User: Which surface does this designed minibinder cover on its target, a zinc-responsive transcriptional regulator from Spirochaetia?
Target sequence, possibly one domain of the protein: MSMKIGEVAKRTDLAVSAIRYYESIGLVKPVNRSESGYRLYDPKCVDRILFIRKAQQSGLELQQISELLNLQGKEFTSQVCKTVQALIQRRRNELSDRIQKMQQMDRALQKLEKACVTRGVDFCPAISSLIDETMEEKSAKTQKTKPGKSKQGNRF
Starting binder, 89 residues: GEKMLRVRIRKNPAKPYEGSDPDEYYDYEITAESDPMVVMQAVLKDIAPAFAPPHIVEDLIKPHKGKPVEDIVRAIMEAMGYTVEVEEL

Computed backbone of the complex, before any changes:
């Protein structure tokens, strides 16, 4: 029983444009076309598209997903297994690097948040949602506002 | 590089599919200096949200690295069944 692209989109919870893109790069193929040129798809394509979506969400690139799909009809050999392991390891390494960067950003914001909490002072509403810039320790000891601007200008 | 371009994206009427509406379109204003990642992410959020995550957008742009932004948009969106019209403002 063949399906039009609208039914495939409904069953996969994807826009038609996404399915068209998978087709354009050879990951999905219609089984037939109607006389008016509409694409017709095999019900098995729903499972194939869902696999592609899961792999993309897991961080695999479309070229890597194409390689995995081409292996489906091949016997599992040690070479096929090594290829799959290498793909997965490369993507895991890339994800690990991104996680570390995000953790560094979170820790930096946590430090700023703690600094704001220890010094409660009214502040510009545009900034106060993020940080409290009135740090008694800094302003009391070492810091002057420097006018790098006009010499007649504002002195703070 | 300084000129503003309107990029209009609409469904390709020569490639019909069930439920297509040729009158629906999306407009974006860009320059030659616009970041392809930012532009494509905005376009994909509207038209193919499953492709809007940054790592997927990057993967889509990769084969088109070095092309003008409007040509990157055209290449990706035409593969999705759209026509892209670019007009200097």
């Amino acid at each position: 029983m063949s399906m039009k692209i609208g039914e495939v989109a409904k069953r996969t919870d994807l826009a038609v444009s996404a399915i068209r893109y998978y087709e354009s790069i050879g990951l999905v193929k219609p089984v037939n076309r109607s006389e008016s040129g509409y694409r017709l798809y095999d019900p098995k394509c729903v499972d194939r598209i869902l696999f592609i979506r899961k792999a993309q969400q897991s961080g695999l690139e479309l070229q890597q997903i194409s390689e995995l799909l081409n292996l489906q009809g091949k016997e599992f050999t040690s070479q096929v297994c090594k290829t799959v392991q290498a793909l997965i390891q490369r993507r895991r390494n890339e994800l690990s690097d991104r996680i570390q960067k995000m953790q560094q950003m979170d820790r930096a914001l946590q430090k700023l948040e703690k600094a704001c909490v220890t010094r409660g002072v009214d502040f510009c509403p545009a900034i106060s949602s993020l940080i409290d810039e009135t740090m008694e320790e800094k302003s009391a000891k070492t810091q002057k506002t420097k006018p790098g601007k006009s010499k007649q200008g504002n002195r703070f | 590089g300084e000129k503003m371009l309107r990029v209009r994206i609409r469904k390709n009427p020569a490639k019909p599919y069930e439920g297509s509406d040729p009158d629906e379109y999306y407009d974006y204003e860009i320059t030659a200096e616009s970041d392809p990642m930012v532009v494509m992410q905005a376009v994909l959020k509207d038209i193919a949200p499953a492709f809007a995550p940054p790592h997927i957008v990057e993967d889509l742009i990769k084969p088109h690295k070095g092309k003008p932004v409007e040509d990157i948009v055209r290449a990706i969106m035409e593969a999705m069944g759209y026509t892209v019209e670019v007009e200097e403002l």

Advisor: Mostly a helical surface, with a greasy, aromatic patch at its centre. The target's A18, Y21 and Y22 receive the binder's F51, while the binder's L60, A79 and M80 gather around Y21, with M80 also reaching S17. To one side, the target's Q56, G59, E61 and L62 face the binder's second helix. There H55 hydrogen-bonds through its side chain to the backbone of Q56, I56 lies against Q56, and K62 forms a salt bridge with E61. D59 hydrogen-bonds to the backbone of L62 but sits near E61, which carries the same charge. To the other side, the binder's loop residues P16, Y17 and E18 meet the target's Y38, I5, V16 and K4. All of this is computed, structures and binding outcomes alike; nothing here has been measured.

User: Start with the loops. G1S changes the first residue and E18D shortens an acidic side chain. Would the G1S, E18D variant be preferred over the template for engaging the target?

Advisor: No; neither is predicted to bind better, so the template stays as it is. G1 has no steady contact with the target, and neither does S1. E18 rests against the target's K4, and D18 doesn't. Aspartate keeps the negative charge on a shorter side chain, which may be why it no longer reaches. The pose also shifts: Y17 loses I5 and V16, and the backbone hydrogen bond from I47 to S17 disappears. Those losses would suggest a weaker design, so the contacts don't explain the level result.

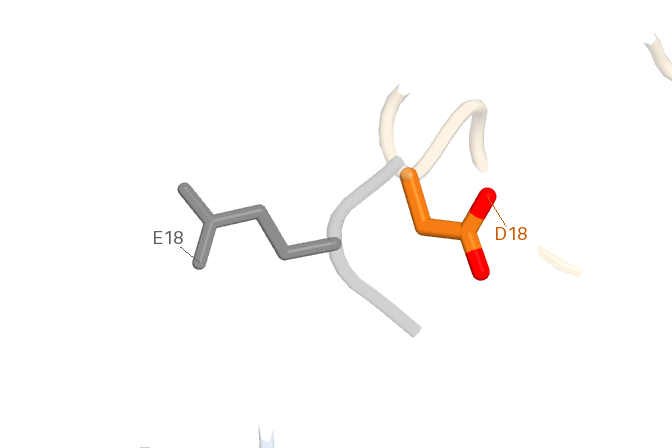
E18D on the binder, with the old side chain in gray and the new one in orange; target residues would be blue, but none is close enough to be drawn. Only one of the repeated predictions is pictured each time, with dashes for its possible hydrogen bonds; the text counts only contacts that most of the models share.

User: The next round pairs E2V, near the start of the chain, with Y82K on the third strand. How does that variant stack up against the template on binding?

Advisor: Ahead of it, by prediction, so both substitutions are carried forward. Neither makes an obvious new contact of its own. Position 2 is clear of the target before and after, and position 82 only grazes the target's S17, whether as tyrosine or lysine. The differences lie elsewhere, in a shifted pose. The binder's Y28 and A42 now lie against the target's F156, while P16 gives up Y38 and Y17 gives up I5 and V16. Burying an aromatic residue such as F156 may help, but that is an inference, and the pair can't be split into a useful half and a passive half.

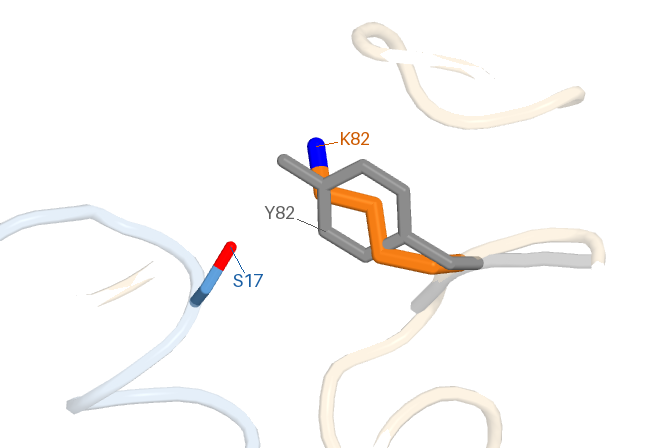
Y82K on the binder, near the target's S17.

User: Now K15M, in the loop before P16, together with V57T on the second helix. Is that an upgrade?

Advisor: No, a predicted downgrade, and the template is unchanged. None of the four side chains, old or new, holds a steady contact with the target. The pose moves, and Y17 even regains V16. One possible reason is polarity: K15M puts a greasy side chain where a charged one was, in a neighbourhood that includes the target's R33 and R39. V57T changes polarity too, in the opposite direction, so this round can't say which substitution does the harm.

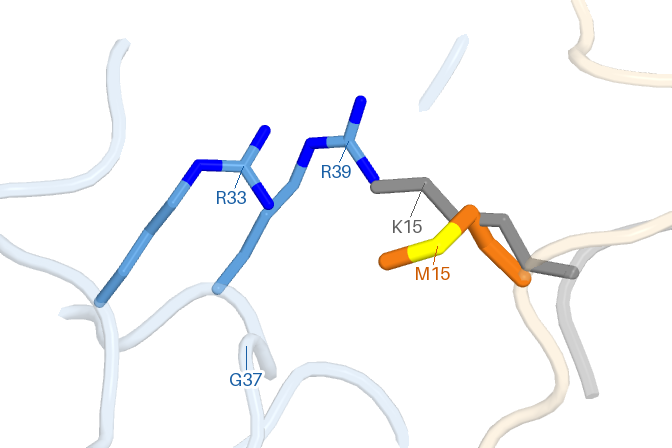
K15M on the binder, with the target's R33, G37 and R39.

User: F51 sits in the loop leading to the second helix. Can the F51K variant out-bind the template?

Advisor: No, it falls far short in the predictions, and F51 stays. The phenylalanine fits against the target's A18, Y21 and Y22, in the middle of the aromatic patch. With lysine there, the model can't settle on a reliable way for the two proteins to dock, so there are no new contacts to compare. The likely reason is that a charged side chain is a poor substitute for an aromatic one among greasy neighbours.

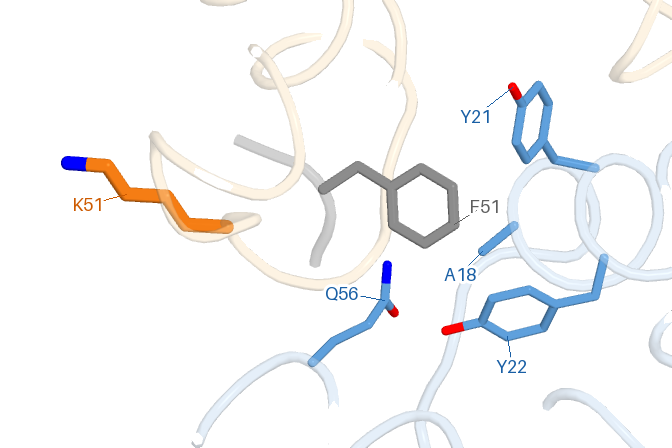
F51K on the binder, laid onto the earlier pose, with the target's A18, Y21, Y22 and Q56.

User: This round has four substitutions: K3P near the start, L5K on the first strand, M37L on the first helix and K67M in a later loop. Would the combined variant be preferred over the template for engaging the target?

Advisor: Yes, it is predicted to bind better, and all four are carried forward. The contacts don't say why. None of these positions holds a steady contact with the target before or after, although the pose shifts. The benefit may come through the binder's own structure, but that is only an inference, and no single substitution can claim it.

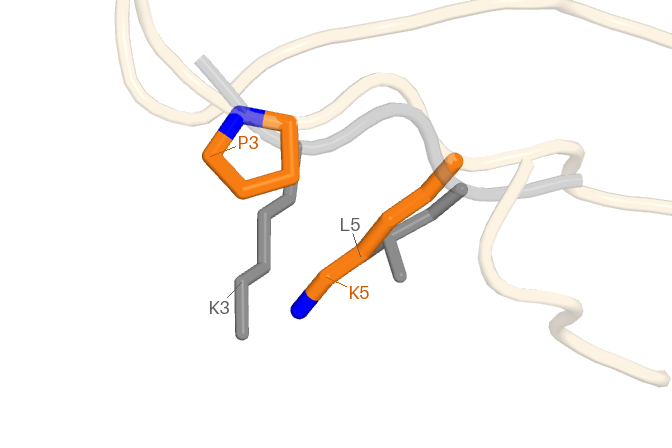
K3P and L5K on the binder, with no target residue close enough to be drawn.

User: K15M appeared earlier beside V57T. How does the K15M variant, now alone, stack up against the current template on binding?

Advisor: Far behind it, by prediction, so K15 stays. Lysine has no steady contact here, yet with methionine the predicted docking is no longer dependable. Because the substitution stands alone this time, the loss belongs to it, at least on this template. That makes K15M a plausible culprit in the earlier pair, without clearing V57T. The inference is again that this spot disfavours a greasy side chain.

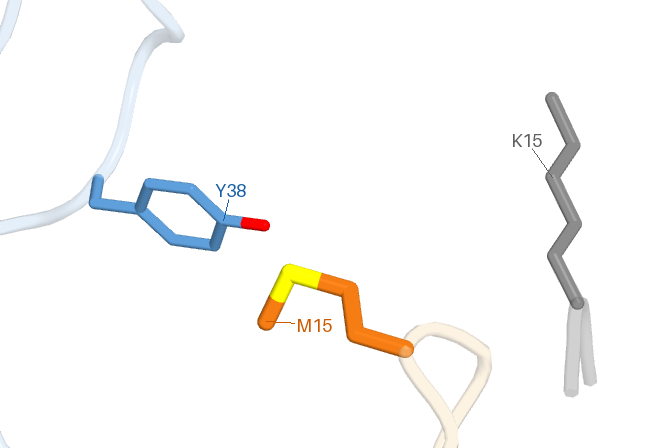
K15M on the binder, laid onto the earlier pose, with the target's Y38.

User: L60 is on the second helix. Is L60A an upgrade?

Advisor: No, a large downgrade in the predictions, and the leucine is kept. L60 lies against the target's Y21. Alanine is still nonpolar but much smaller, and the model loses confidence in how the proteins dock. Missing bulk beside Y21 is the likely reason.

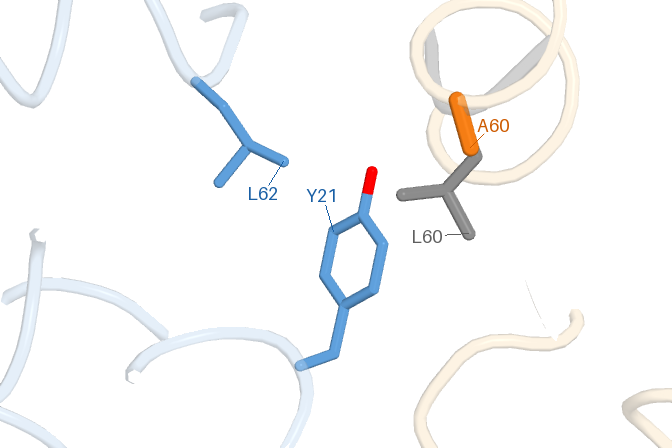
L60A on the binder, laid onto the earlier pose, with the target's Y21 and L62.

User: K11 is on the first strand, and K11D reverses its charge. Can the K11D variant out-bind the template?

Advisor: Yes, it is predicted to, and D11 joins the template. Neither the lysine nor the aspartate has a steady contact with the target, so any effect is indirect. In the shifted pose, the backbone of K15 gains a hydrogen bond to the target's R20, and Y17 lies against V16 again. The target has several basic residues on this side, including K4 and R20, so a negative charge may suit the region better than a positive one. That remains an inference, since D11 itself touches none of them.

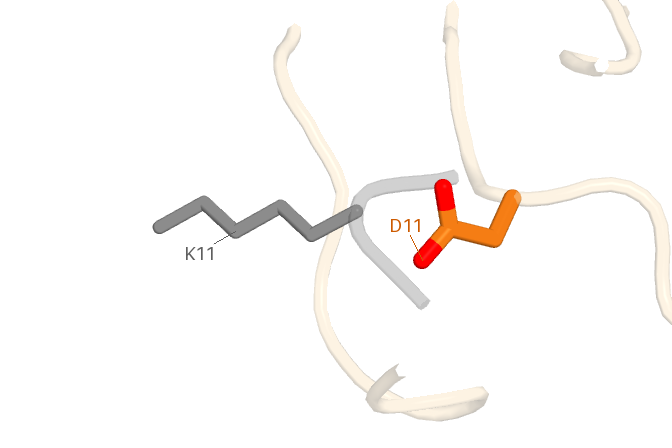
K11D on the binder, with no target residue close enough to be drawn.

User: Back to position 15, this time with a polar, uncharged side chain. Would the K15Q variant be preferred over the template for engaging the target?

Advisor: No; neither is predicted to bind better, and K15 remains. The backbone hydrogen bond to the target's R20 survives, and the glutamine side chain adds another to the same arginine. The extra bond brings no predicted gain. Set beside K15M, the result suggests that this position tolerates the loss of its charge as long as the side chain stays polar.

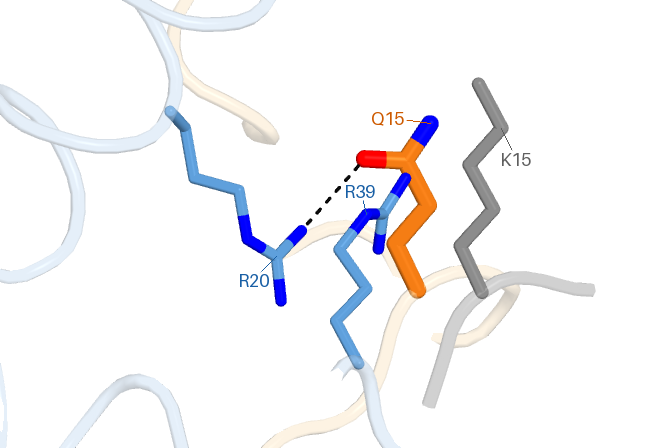
K15Q on the binder, with the target's R20 and R39.

User: K62R keeps a positive charge on the second helix, and M80T puts a smaller, more polar side chain on the third. How does the pair stack up against the template on binding?

Advisor: Behind it, by prediction, so neither is adopted. R62 keeps the salt bridge with the target's E61, and T80 still lies against S17 and Y21, so the list of contacts hardly changes. Threonine offers less greasy surface than methionine beside Y21, which may weaken the packing. That makes M80T the likelier cause, but the two were not separated.

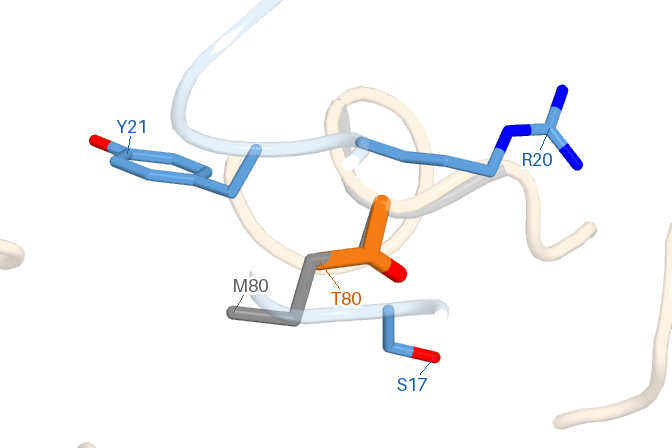
M80T on the binder, with the target's S17, R20 and Y21.

User: H55 hydrogen-bonds to the target in the starting design. Is H55L, which gives up that polar side chain, an upgrade?

Advisor: Yes, a predicted upgrade, and L55 is carried forward. The cost is visible: the hydrogen bond to the backbone of the target's Q56 goes, as does the packing on G59, and the neighbouring I56 leaves Q56. In return, L55 lightly touches the target's R91, L95 and R98, and the backbone of A50 gains a hydrogen bond to R53. A greasy side chain may suit the spot near L95, though such light contact doesn't fully explain the gain.

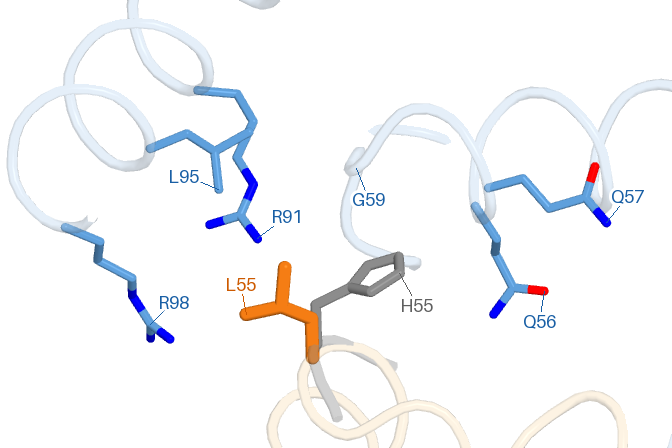
H55L on the binder, with the target's Q56, Q57, G59, R91, L95 and R98.

User: E24 is a loop residue, and E24L removes its charge. Can the E24L variant out-bind the template?

Advisor: No, it ties in the predictions, and E24 stays. In the current template, E24 lies against the target's K151 and forms a salt bridge with it. Leucine can't form that bridge and only brushes the lysine. As the prediction doesn't move, the bridge probably contributes little here.

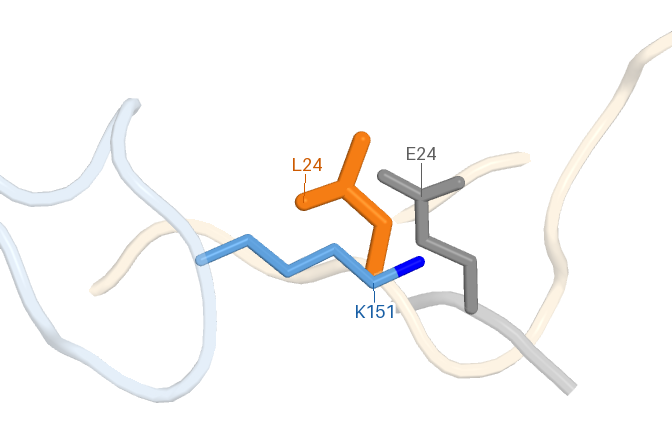
E24L on the binder, with the target's K151.

User: Position 55 again: would the L55K variant be preferred over the template for engaging the target?

Advisor: No, the template is predicted to bind better, and L55 holds its place. Lysine comes close to the target's R98, which is also positive. The salt bridge between the binder's E58 and R98 is lost, along with the backbone hydrogen bond from A50 to R53. Repulsion between like charges is the likely reason.

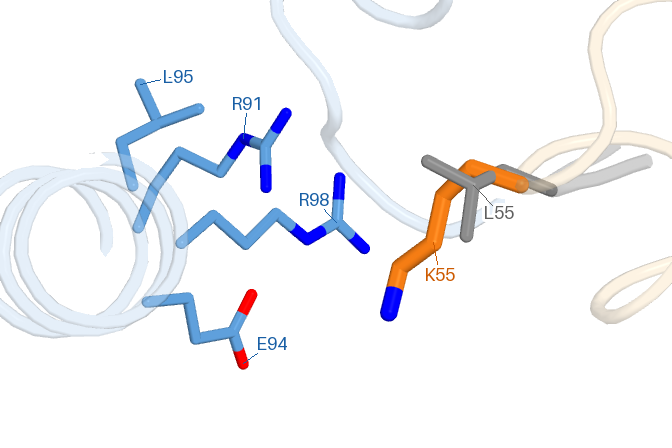
L55K on the binder, with the target's R91, E94, L95 and R98.

User: Another group of four: M4Q near the start, Y26W and E29R on the second strand, and F51Y in the central patch. How does it stack up against the template on binding?

Advisor: Behind it, by prediction, so none of the four is kept. Y51 looks sound by its contacts: it still lies against the target's A18, Y21 and Y22, and its side chain adds a hydrogen bond to the backbone of A18. W26, however, loses the contact that Y26 makes with K151. Positions 4 and 29 have no steady contact either way. The lost K151 contact may contribute, but the group can't be untangled, so F51Y on its own remains an open question.

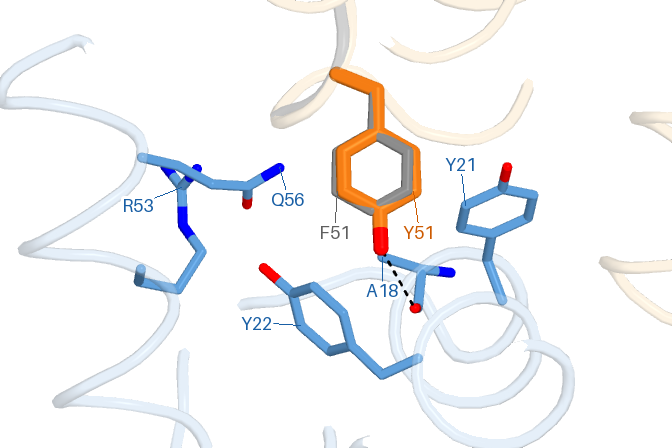
F51Y on the binder, with the target's A18, Y21, Y22, R53 and Q56.

User: K45 is on the first helix. Is K45A an upgrade?

Advisor: No, more of a sidegrade in the predictions, and K45 remains. Neither lysine nor alanine holds a steady contact with the target, which fits a position where the side chain matters little.

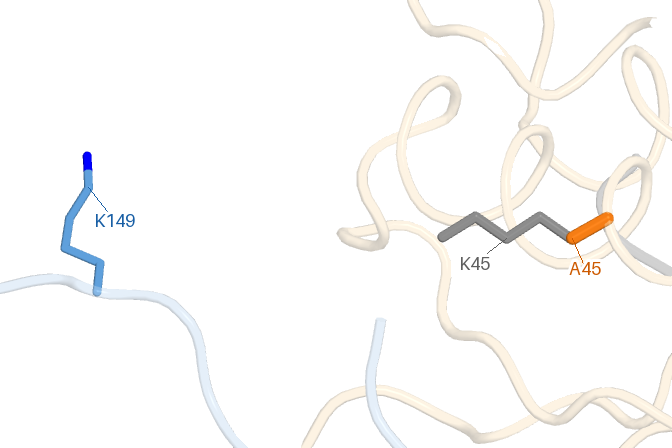
K45A on the binder, with the target's K149.

User: Which design does that leave in front?

Advisor: The one carrying E2V, K3P, L5K, K11D, M37L, H55L, K67M and Y82K. It is predicted to bind far better than the starting design, with a confidently modelled interface, though whether it really binds is unknown.
Best design: GVPMKRVRIRDNPAKPYEGSDPDEYYDYEITAESDPLVVMQAVLKDIAPAFAPPLIVEDLIKPHKGMPVEDIVRAIMEAMGKTVEVEEL

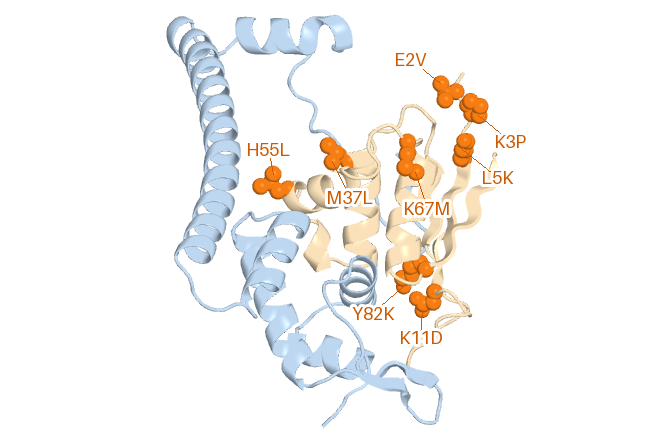
The whole complex, with the target in pale blue, the binder in pale orange, and the side chains that differ from the start as orange spheres.

User: So what does this target want from a binder?

Advisor: Above all, the predictions favor filling the greasy patch around the target's A18, Y21 and Y22. Position 51 needs an aromatic side chain: phenylalanine serves, lysine fails badly, and tyrosine is unresolved. Position 60 needs bulk as well as greasiness, since alanine isn't enough beside Y21. Methionine at 80 looks worth keeping, with the doubt that M80T was tried only alongside K62R.

Around that core, position 55 favors leucine over histidine, and a positive charge there is best avoided because R98 is close. Position 15 should stay polar: lysine and glutamine come out level, while methionine does badly. At position 62, a positive charge can pair with E61, and arginine keeps that bridge, though its own effect was never isolated.

Not every contact earns its place. The salt bridge from E24 to K151 appears dispensable, and K45 can become alanine at no predicted cost. Nor are residues away from the interface irrelevant: K11D improves the prediction without touching the target. The predictions therefore favor protecting the central patch first, keeping positive charge away from R98, and testing grouped substitutions singly before trusting any one of them.